Nanobody variants against a bacterial plasmid-related protein

Target, a bacterial plasmid-related protein (possibly one domain of it): MAQAKPNYSKPIFEQSFTINSLQAQRVVDRVFRRTVSALYGIDVILRIIGDENEIDEVEDIISQLIEDCAKAVDNEQARLDKLMESNGIDEVPDYTDPITFNAKISSPQVGQFVGLVRKLDALMISMDTLWLSSVLSNKQRVDGNYAWQQRIIKLARRIIDIEIRARKSAQAKGKEAEVEQAVPSTDDDITEEETDNPTN

Starting nanobody, with residues numbered sequentially along the chain: DVQLVESGGGVVQPGGSLRLSCVASGYLSDFLRIGWYRQAPGKEREKVAHILILGSTRYADSAKGRFTISRDESKNTVYLQMNSLRPEDTAAYYCRALSLNDFPAYWGQGTLVTVSS

In silico complex, binder last:
Amino acid sequence: MAQAKPNYSKPIFEQSFTINSLQAQRVVDRVFRRTVSALYGIDVILRIIGDENEIDEVEDIISQLIEDCAKAVDNEQARLDKLMESNGIDEVPDYTDPITFNAKISSPQVGQFVGLVRKLDALMISMDTLWLSSVLSNKQRVDGNYAWQQRIIKLARRIIDIEIRARKSAQAKGKEAEVEQAVPSTDDDITEEETDNPTN
Amino acid sequence: DVQLVESGGGVVQPGGSLRLSCVASGYLSDFLRIGWYRQAPGKEREKVAHILILGSTRYADSAKGRFTISRDESKNTVYLQMNSLRPEDTAAYYCRALSLNDFPAYWGQGTLVTVSS
């Protein structure tokens, strides 16, 4: 991931969490590392090329984008919670292949995105629970899983695009070497083909 | 470079309505945020309303319930519908956009709104 020597002591939280659902695991596998890298990269690149007011504004906008998605997930979670309650469902299934995932939380926006992935997993668990209880059809579950997965992938792609554009701006300003030292670029940017697997 | 051109200002009586327009020279989808600020004489410039790139809207407390921000991407235009206008809404209204392609915020030239009896 990063090849440059760190120049500064930086605060981080390291957290470990379990992701049970297949769809949340796919989000982790496909976008999580690149999105977290992008969030960190935006912060560093903007400090090299921008002024303090512009940096704060961009970070506030990114926070709002993540928060808006989280609120949408919370609203759907509340709807599913009521549906489970009204059908007398008070337990969730076990999962055969959970993953444990370590995250380095280097900024508030990274923490927000980690929280969003955890909310998606909880939402998927509720949909699976309702399906196993015959409240949702398999089509309803699959359609819902795909729609929510894609919503978070769309958000992730936007965040990554912001970082790519910030890096291009730094090149235009003659700051490419400074940026590359602080936040080495990766070769593993997300494409439509890497995040979409509609058949087999 | 992005250009923002405001229009729709004027003189109106209290309780009246105006619709402000901000026409962008680029695509609205290139802005992280676009919206309206205002500055009354002798006062600091303040936020009024804005739209984020994914479509959500935000309003200052003084604008909630009376003003509506909207966009028409086919015309590259952002609107501010101002209803139930009060004398304290008298200000120069400015369109401001934050571009995806760089950081510099772009400002329009402003359009005057005067609310007087």

All structures and outcomes here were computed, and none has been confirmed by experiment.

1. H50Q, in the nanobody's CDR2, was expected to leave affinity about the same. His50 had only grazed the target's Gln64, and the glutamine found no consistent partner, so there was probably little to lose. The starting design remained the parent.

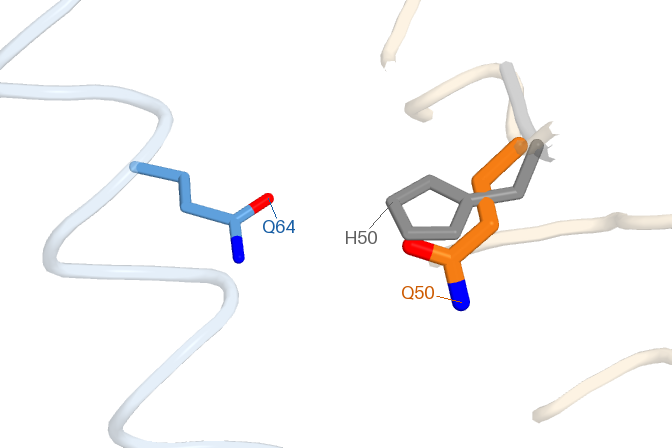
H50Q beside the target's Gln64, with the old side chain in gray, the new one in orange and target residues in blue. These views use one predicted model apiece and draw its polar contacts as dashes; the description keeps to bonds found in a majority of the models.

2. R58H, also in CDR2, was expected to enhance affinity. Arg58 had formed a salt bridge with the target's Asp68. The histidine reached the same aspartate through a hydrogen bond and also rested against the target's Gln64. A compact ring serving both neighbors apparently suited this spot better than a long, flexible cation. This variant became the parent.

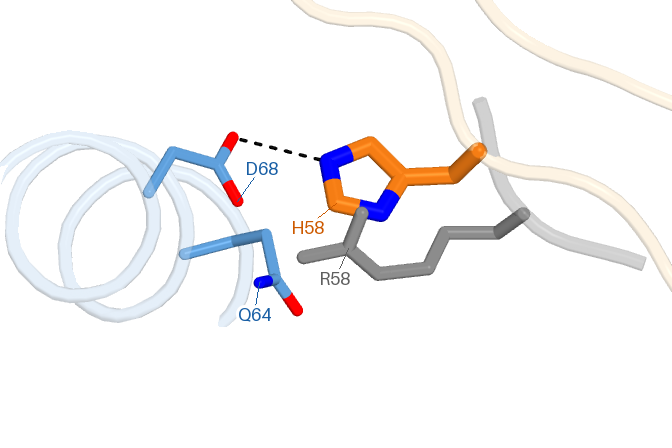
R58H with the target's Gln64 and Asp68.

3. S56R, in CDR2, was expected to hurt badly. Ser56 had sat against the target's Asp68 and hydrogen-bonded to it. An arginine might seem a natural partner for that acid, but the variant could not be placed on the target with confidence, leaving no new contacts to interpret. The long side chain may not have fitted where serine did. The parent kept Ser56.

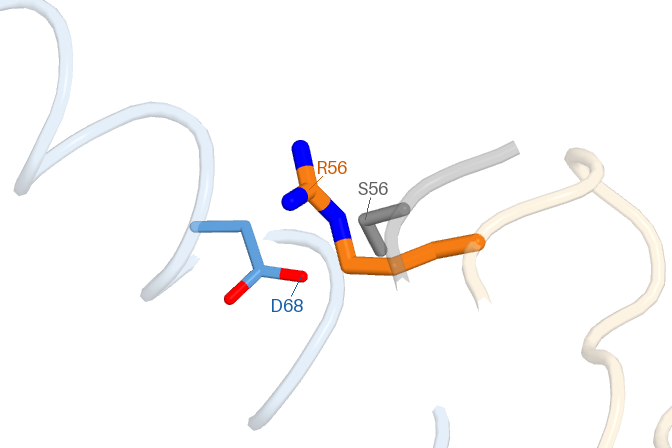
S56R with the target's Asp68.

4. With L32I in CDR1, the modelled interface deteriorated. Leu32 had lain against a hydrophobic patch formed by the target's Val58, Ile61 and Ile162. Isoleucine held on to the two isoleucines but lost Val58. The side chains are equal in size, so branching closer to the backbone probably gave a poorer fit. The edit was dropped.

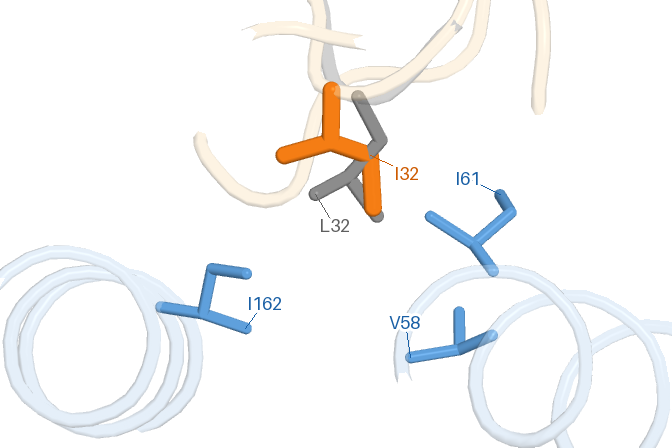
L32I with the target's Val58, Ile61 and Ile162.

5. R96I, in CDR3, was expected to give a weaker binder. Arg96 had made a salt bridge with the target's Glu57, whereas the short, nonpolar isoleucine had no lasting contact. Nearby, the binder's Asn101 gained a hydrogen bond to the target's Arg165, and its Phe103 traded the target's Ile49 and Glu54 for Ala166. These shifts apparently did not make up for the lost charge pair, and Arg96 stayed.

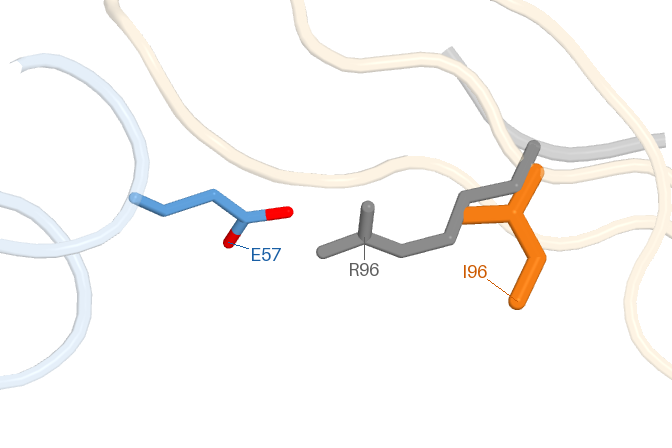
R96I with the target's Glu57.

6. L98F, in CDR3, was expected to help. Leu98 had touched only the target's Glu57, while the larger ring also covered Val58 and Ile61, plausibly burying more hydrophobic surface. The binder's Arg33 gained a salt bridge to the target's Asp60, and its Leu100 picked up contact with Ala166 and a backbone hydrogen bond to Ser169. In exchange, the binder's Asp30 lost a salt bridge to the target's Arg165, and its Leu32 lost Val58. Phe98 was carried forward in the new parent.

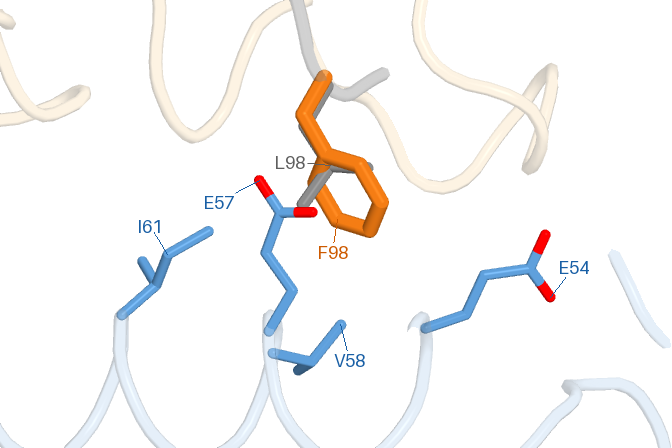
L98F with the target's Glu54, Glu57, Val58 and Ile61.

7. S56K, in CDR2, was expected to reduce affinity sharply. The lysine still lay against the target's Asp68, but it lost serine's hydrogen bond and formed no salt bridge. Elsewhere, the binder's Asp30 regained the target's Arg165 and its Phe103 reached Val58 and Ala166, while its Leu100 lost Ala166 and Ser169. Together with S56R, this suggested that Asp68 was best met from here by a short hydrogen-bond donor. The parent was unchanged.

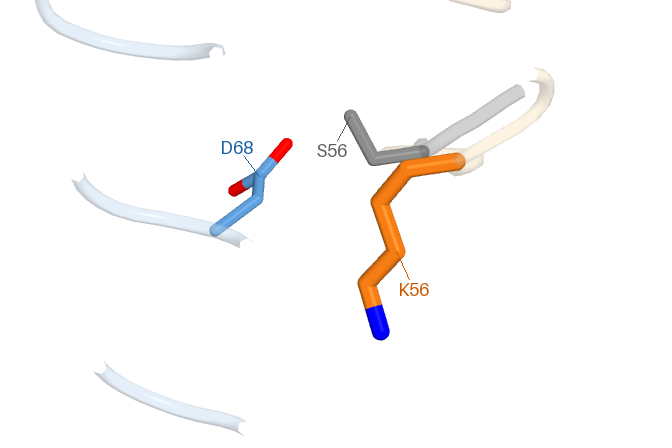
S56K with the target's Asp68.

8. For L32Q in CDR1, the prediction was a much weaker binder. Glutamine touched the target's Ile61 and Ile162 just as leucine had, but put a polar amide against hydrocarbon, which probably cost it hydration with no hydrogen bond in return. The binder's Ile53 also lost the target's Leu65, its Leu100 shifted from Ala166 to Val58, and its Asp30 paired with Arg165. Leu32 was retained.

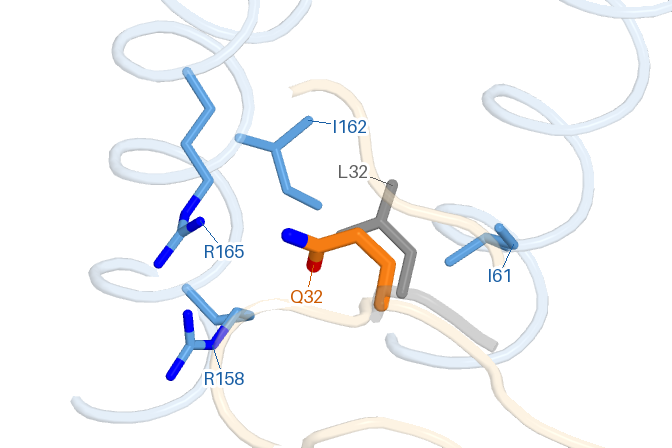
L32Q with the target's Ile61, Arg158, Ile162 and Arg165.

9. The modelled interface deteriorated markedly with F103I in CDR3. Phe103 had spread across the target's Ile49, Gly50 and Glu54, and isoleucine reached only Glu54. Being hydrophobic was apparently not enough here without the breadth and reach of the ring. The parent kept its phenylalanine.

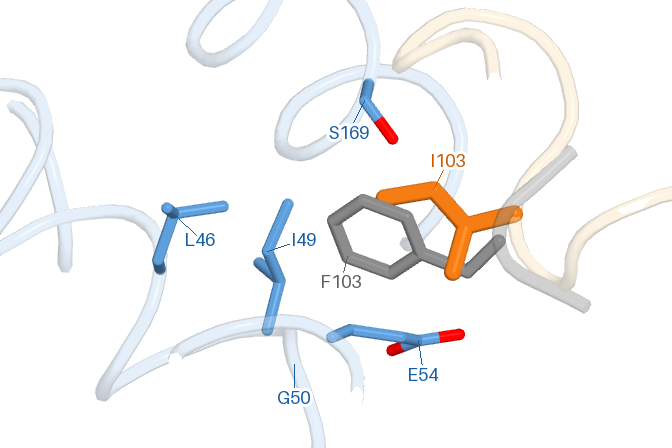
F103I with the target's Leu46, Ile49, Gly50, Glu54 and Ser169.

10. L52H, in CDR2, was expected to hurt considerably. Leu52 had nestled against the target's Gln64 and Leu65. Histidine stayed on Gln64 and even hydrogen-bonded to it, but no longer touched Leu65. The nonpolar contact seemed to be worth much more than the added polar one, and the edit was discarded.

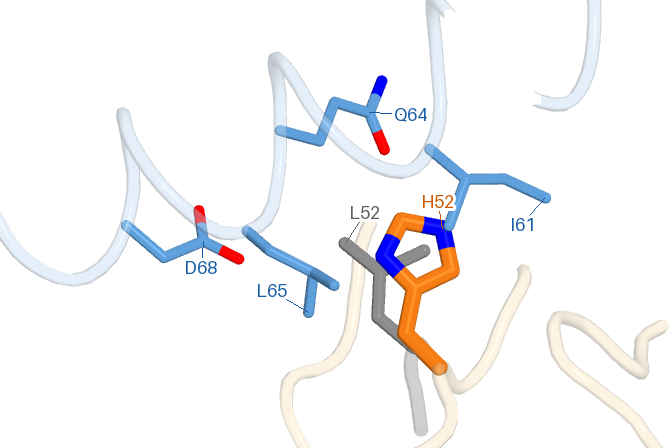
L52H with the target's Ile61, Gln64, Leu65 and Asp68.

11. L54Q, in CDR2, was expected to reduce affinity. Leu54 had bridged two helical stretches of the target, touching Leu65 on one and Lys154, Leu155 and Arg158 on the other. Glutamine kept only Leu65, which the binder's neighboring Ile53 then lost. Lysine and arginine have long hydrocarbon stems, so this patch probably favored leucine despite its charges. Leu54 stayed in the parent.

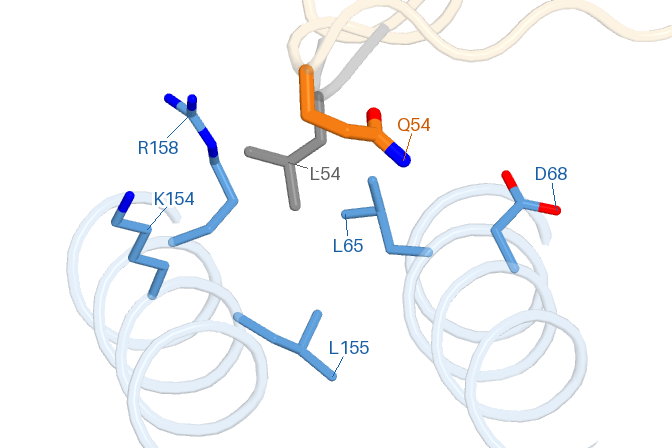
L54Q with the target's Leu65, Asp68, Lys154, Leu155 and Arg158.

12. H58E, in CDR2, was expected to make the nanobody a weaker binder. Histidine's contact with the target's Gln64 and its hydrogen bond to Asp68 both disappeared, and the glutamate ended up near the target's Asp60, where repulsion was likely. The binder's Leu52 gained the target's Ile61, while its Leu54 lost Lys154. Arginine and histidine could both donate hydrogen bonds to this acidic stretch, which a charged glutamate could not. His58 was kept.

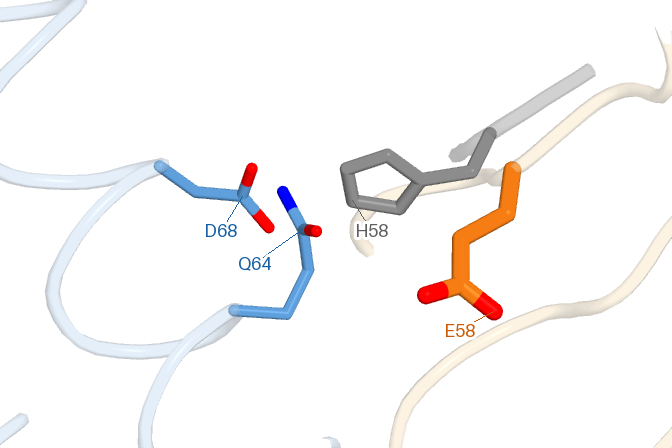
H58E with the target's Gln64 and Asp68.

13. With P104K in CDR3, the modelled interface improved. Pro104 had merely brushed the target's Glu54, and lysine formed a salt bridge with it, although it also came near the like charge of the target's Lys173. The binder's Asp30 and Asn101 both engaged the target's Arg165, its Phe103 moved from Glu54 toward Val58, and its Leu100 let go of Ala166 and Ser169. The gain could reflect the new charge pair, a loop freed from proline's constraint, or both. This variant became the parent.

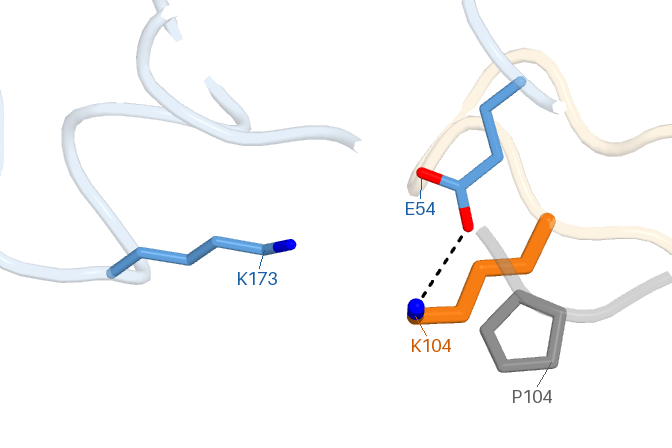
P104K with the target's Glu54 and Lys173.

14. L32F, in CDR1, was expected to reduce affinity greatly. The ring kept leucine's contacts with the target's Ile61 and Ile162 and added Val58, Ile62 and Leu65, so the contacts alone did not explain the loss. Crowding was one possibility. With isoleucine, glutamine and phenylalanine all faring worse, the site seemed to need leucine's particular size and shape as well as its nonpolar character. The edit was not kept.

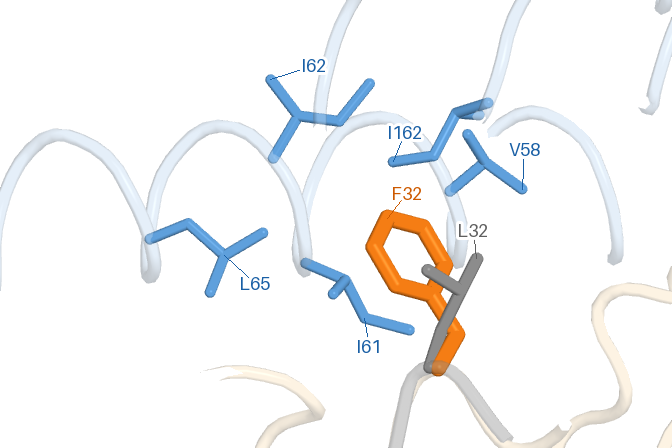
L32F with the target's Val58, Ile61, Ile62, Leu65 and Ile162.

15. I53T, in CDR2, was expected to make little difference. Like isoleucine, threonine rested on the target's Leu65 and Arg158. It added a hydrogen bond to Arg158, as did the backbone of the binder's Ser29. These polar gains may simply have offset the smaller hydrophobic surface. The parent kept Ile53.

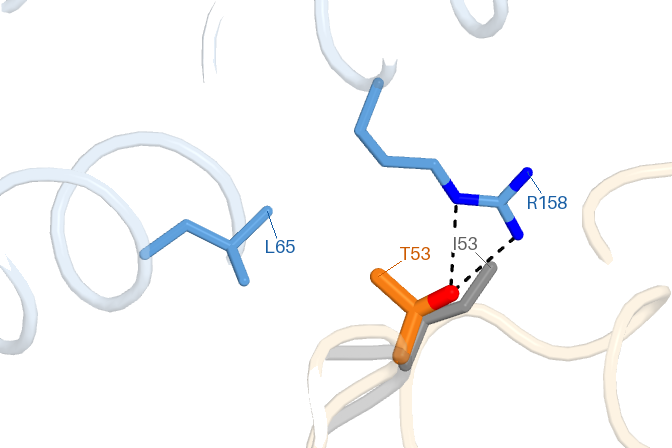
I53T with the target's Leu65 and Arg158.

16. F103T, in CDR3, was expected to give a far weaker binder. In this parent, Phe103 sat among the target's Leu46, Val58, Ile162, Arg165, Ala166 and Ser169, whereas threonine only skimmed Leu46 and Glu54. The binder's Leu54 also lost the target's Arg158, and its Lys104 was no longer close to Lys173. As with F103I, a smaller side chain seemed unable to cover the surface that the ring had occupied. Phe103 stayed.

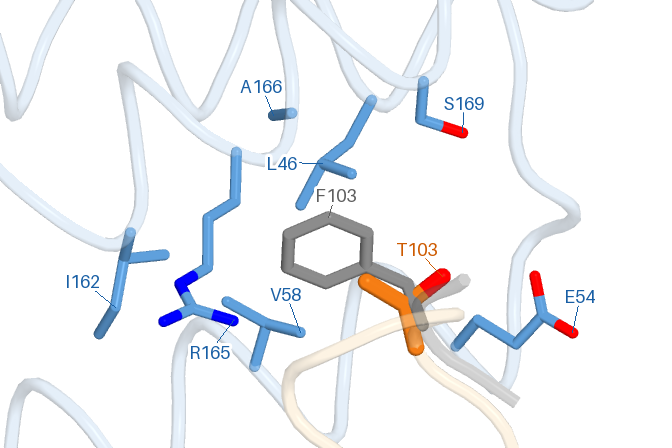
F103T with the target's Leu46, Glu54, Val58, Ile162, Arg165, Ala166 and Ser169.

17. N101S, in CDR3, left the modelled interface about as good as before. Asn101 had hydrogen-bonded to the target's Arg165, and the shorter serine made only glancing contact with Arg165 and Ser169. That bond probably contributed little, perhaps because water could replace it. The parent kept Asn101.

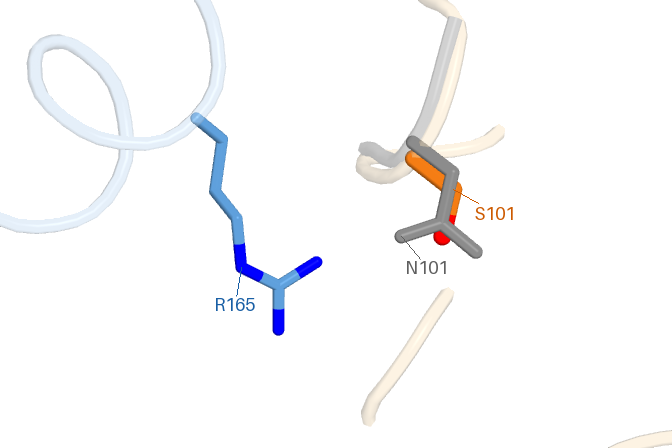
N101S with the target's Arg165.

The best design overall carried R58H, L98F and P104K. It had a confidently modelled interface and was expected to be a much stronger binder than the starting nanobody.

Final sequence: DVQLVESGGGVVQPGGSLRLSCVASGYLSDFLRIGWYRQAPGKEREKVAHILILGSTHYADSAKGRFTISRDESKNTVYLQMNSLRPEDTAAYYCRAFSLNDFKAYWGQGTLVTVSS

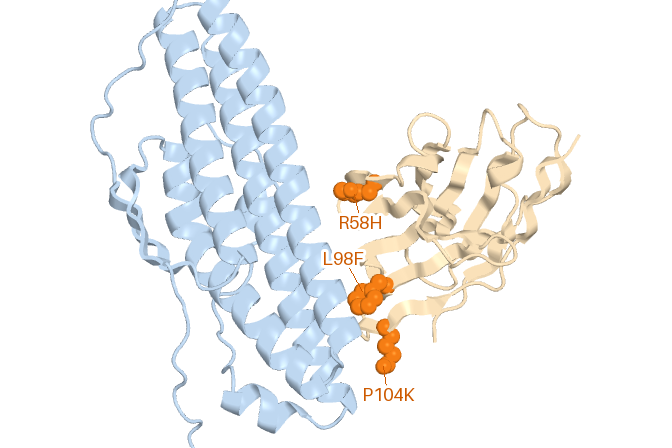
The final complex, with the target in pale blue, the binder in pale orange and the side chains that differ from the start as orange spheres.

The predictions favored close-fitting nonpolar side chains over the target's helical surface around Val58, Ile61, Leu65 and Ile162. On the binder, that meant leucine at 32, 52 and 54 and phenylalanine at 98 and 103. Size had to match the spot, since a ring was expected to help at 98 and to hurt badly at 32.

Around that core, the predictions favored suitable partners for the target's acids: the binder's Arg96 for Glu57, Lys104 for Glu54, and Ser56 and His58 as compact hydrogen-bond donors for Asp68. The binder's Arg33 paired with the target's Glu57 and Asp60, and its Asp30 and Leu100 met Arg165, but these positions were never varied. Binder positions 50, 53 and 101 each tolerated the one substitution tried.

The changes to avoid, by these predictions, were polar replacements for the binder's leucines at 32, 52 and 54, a different hydrophobic shape at 32, a smaller side chain at 103, loss of the positive charge at 96, an acid at 58, and a long cation at 56, even with the target's Asp68 right beside it.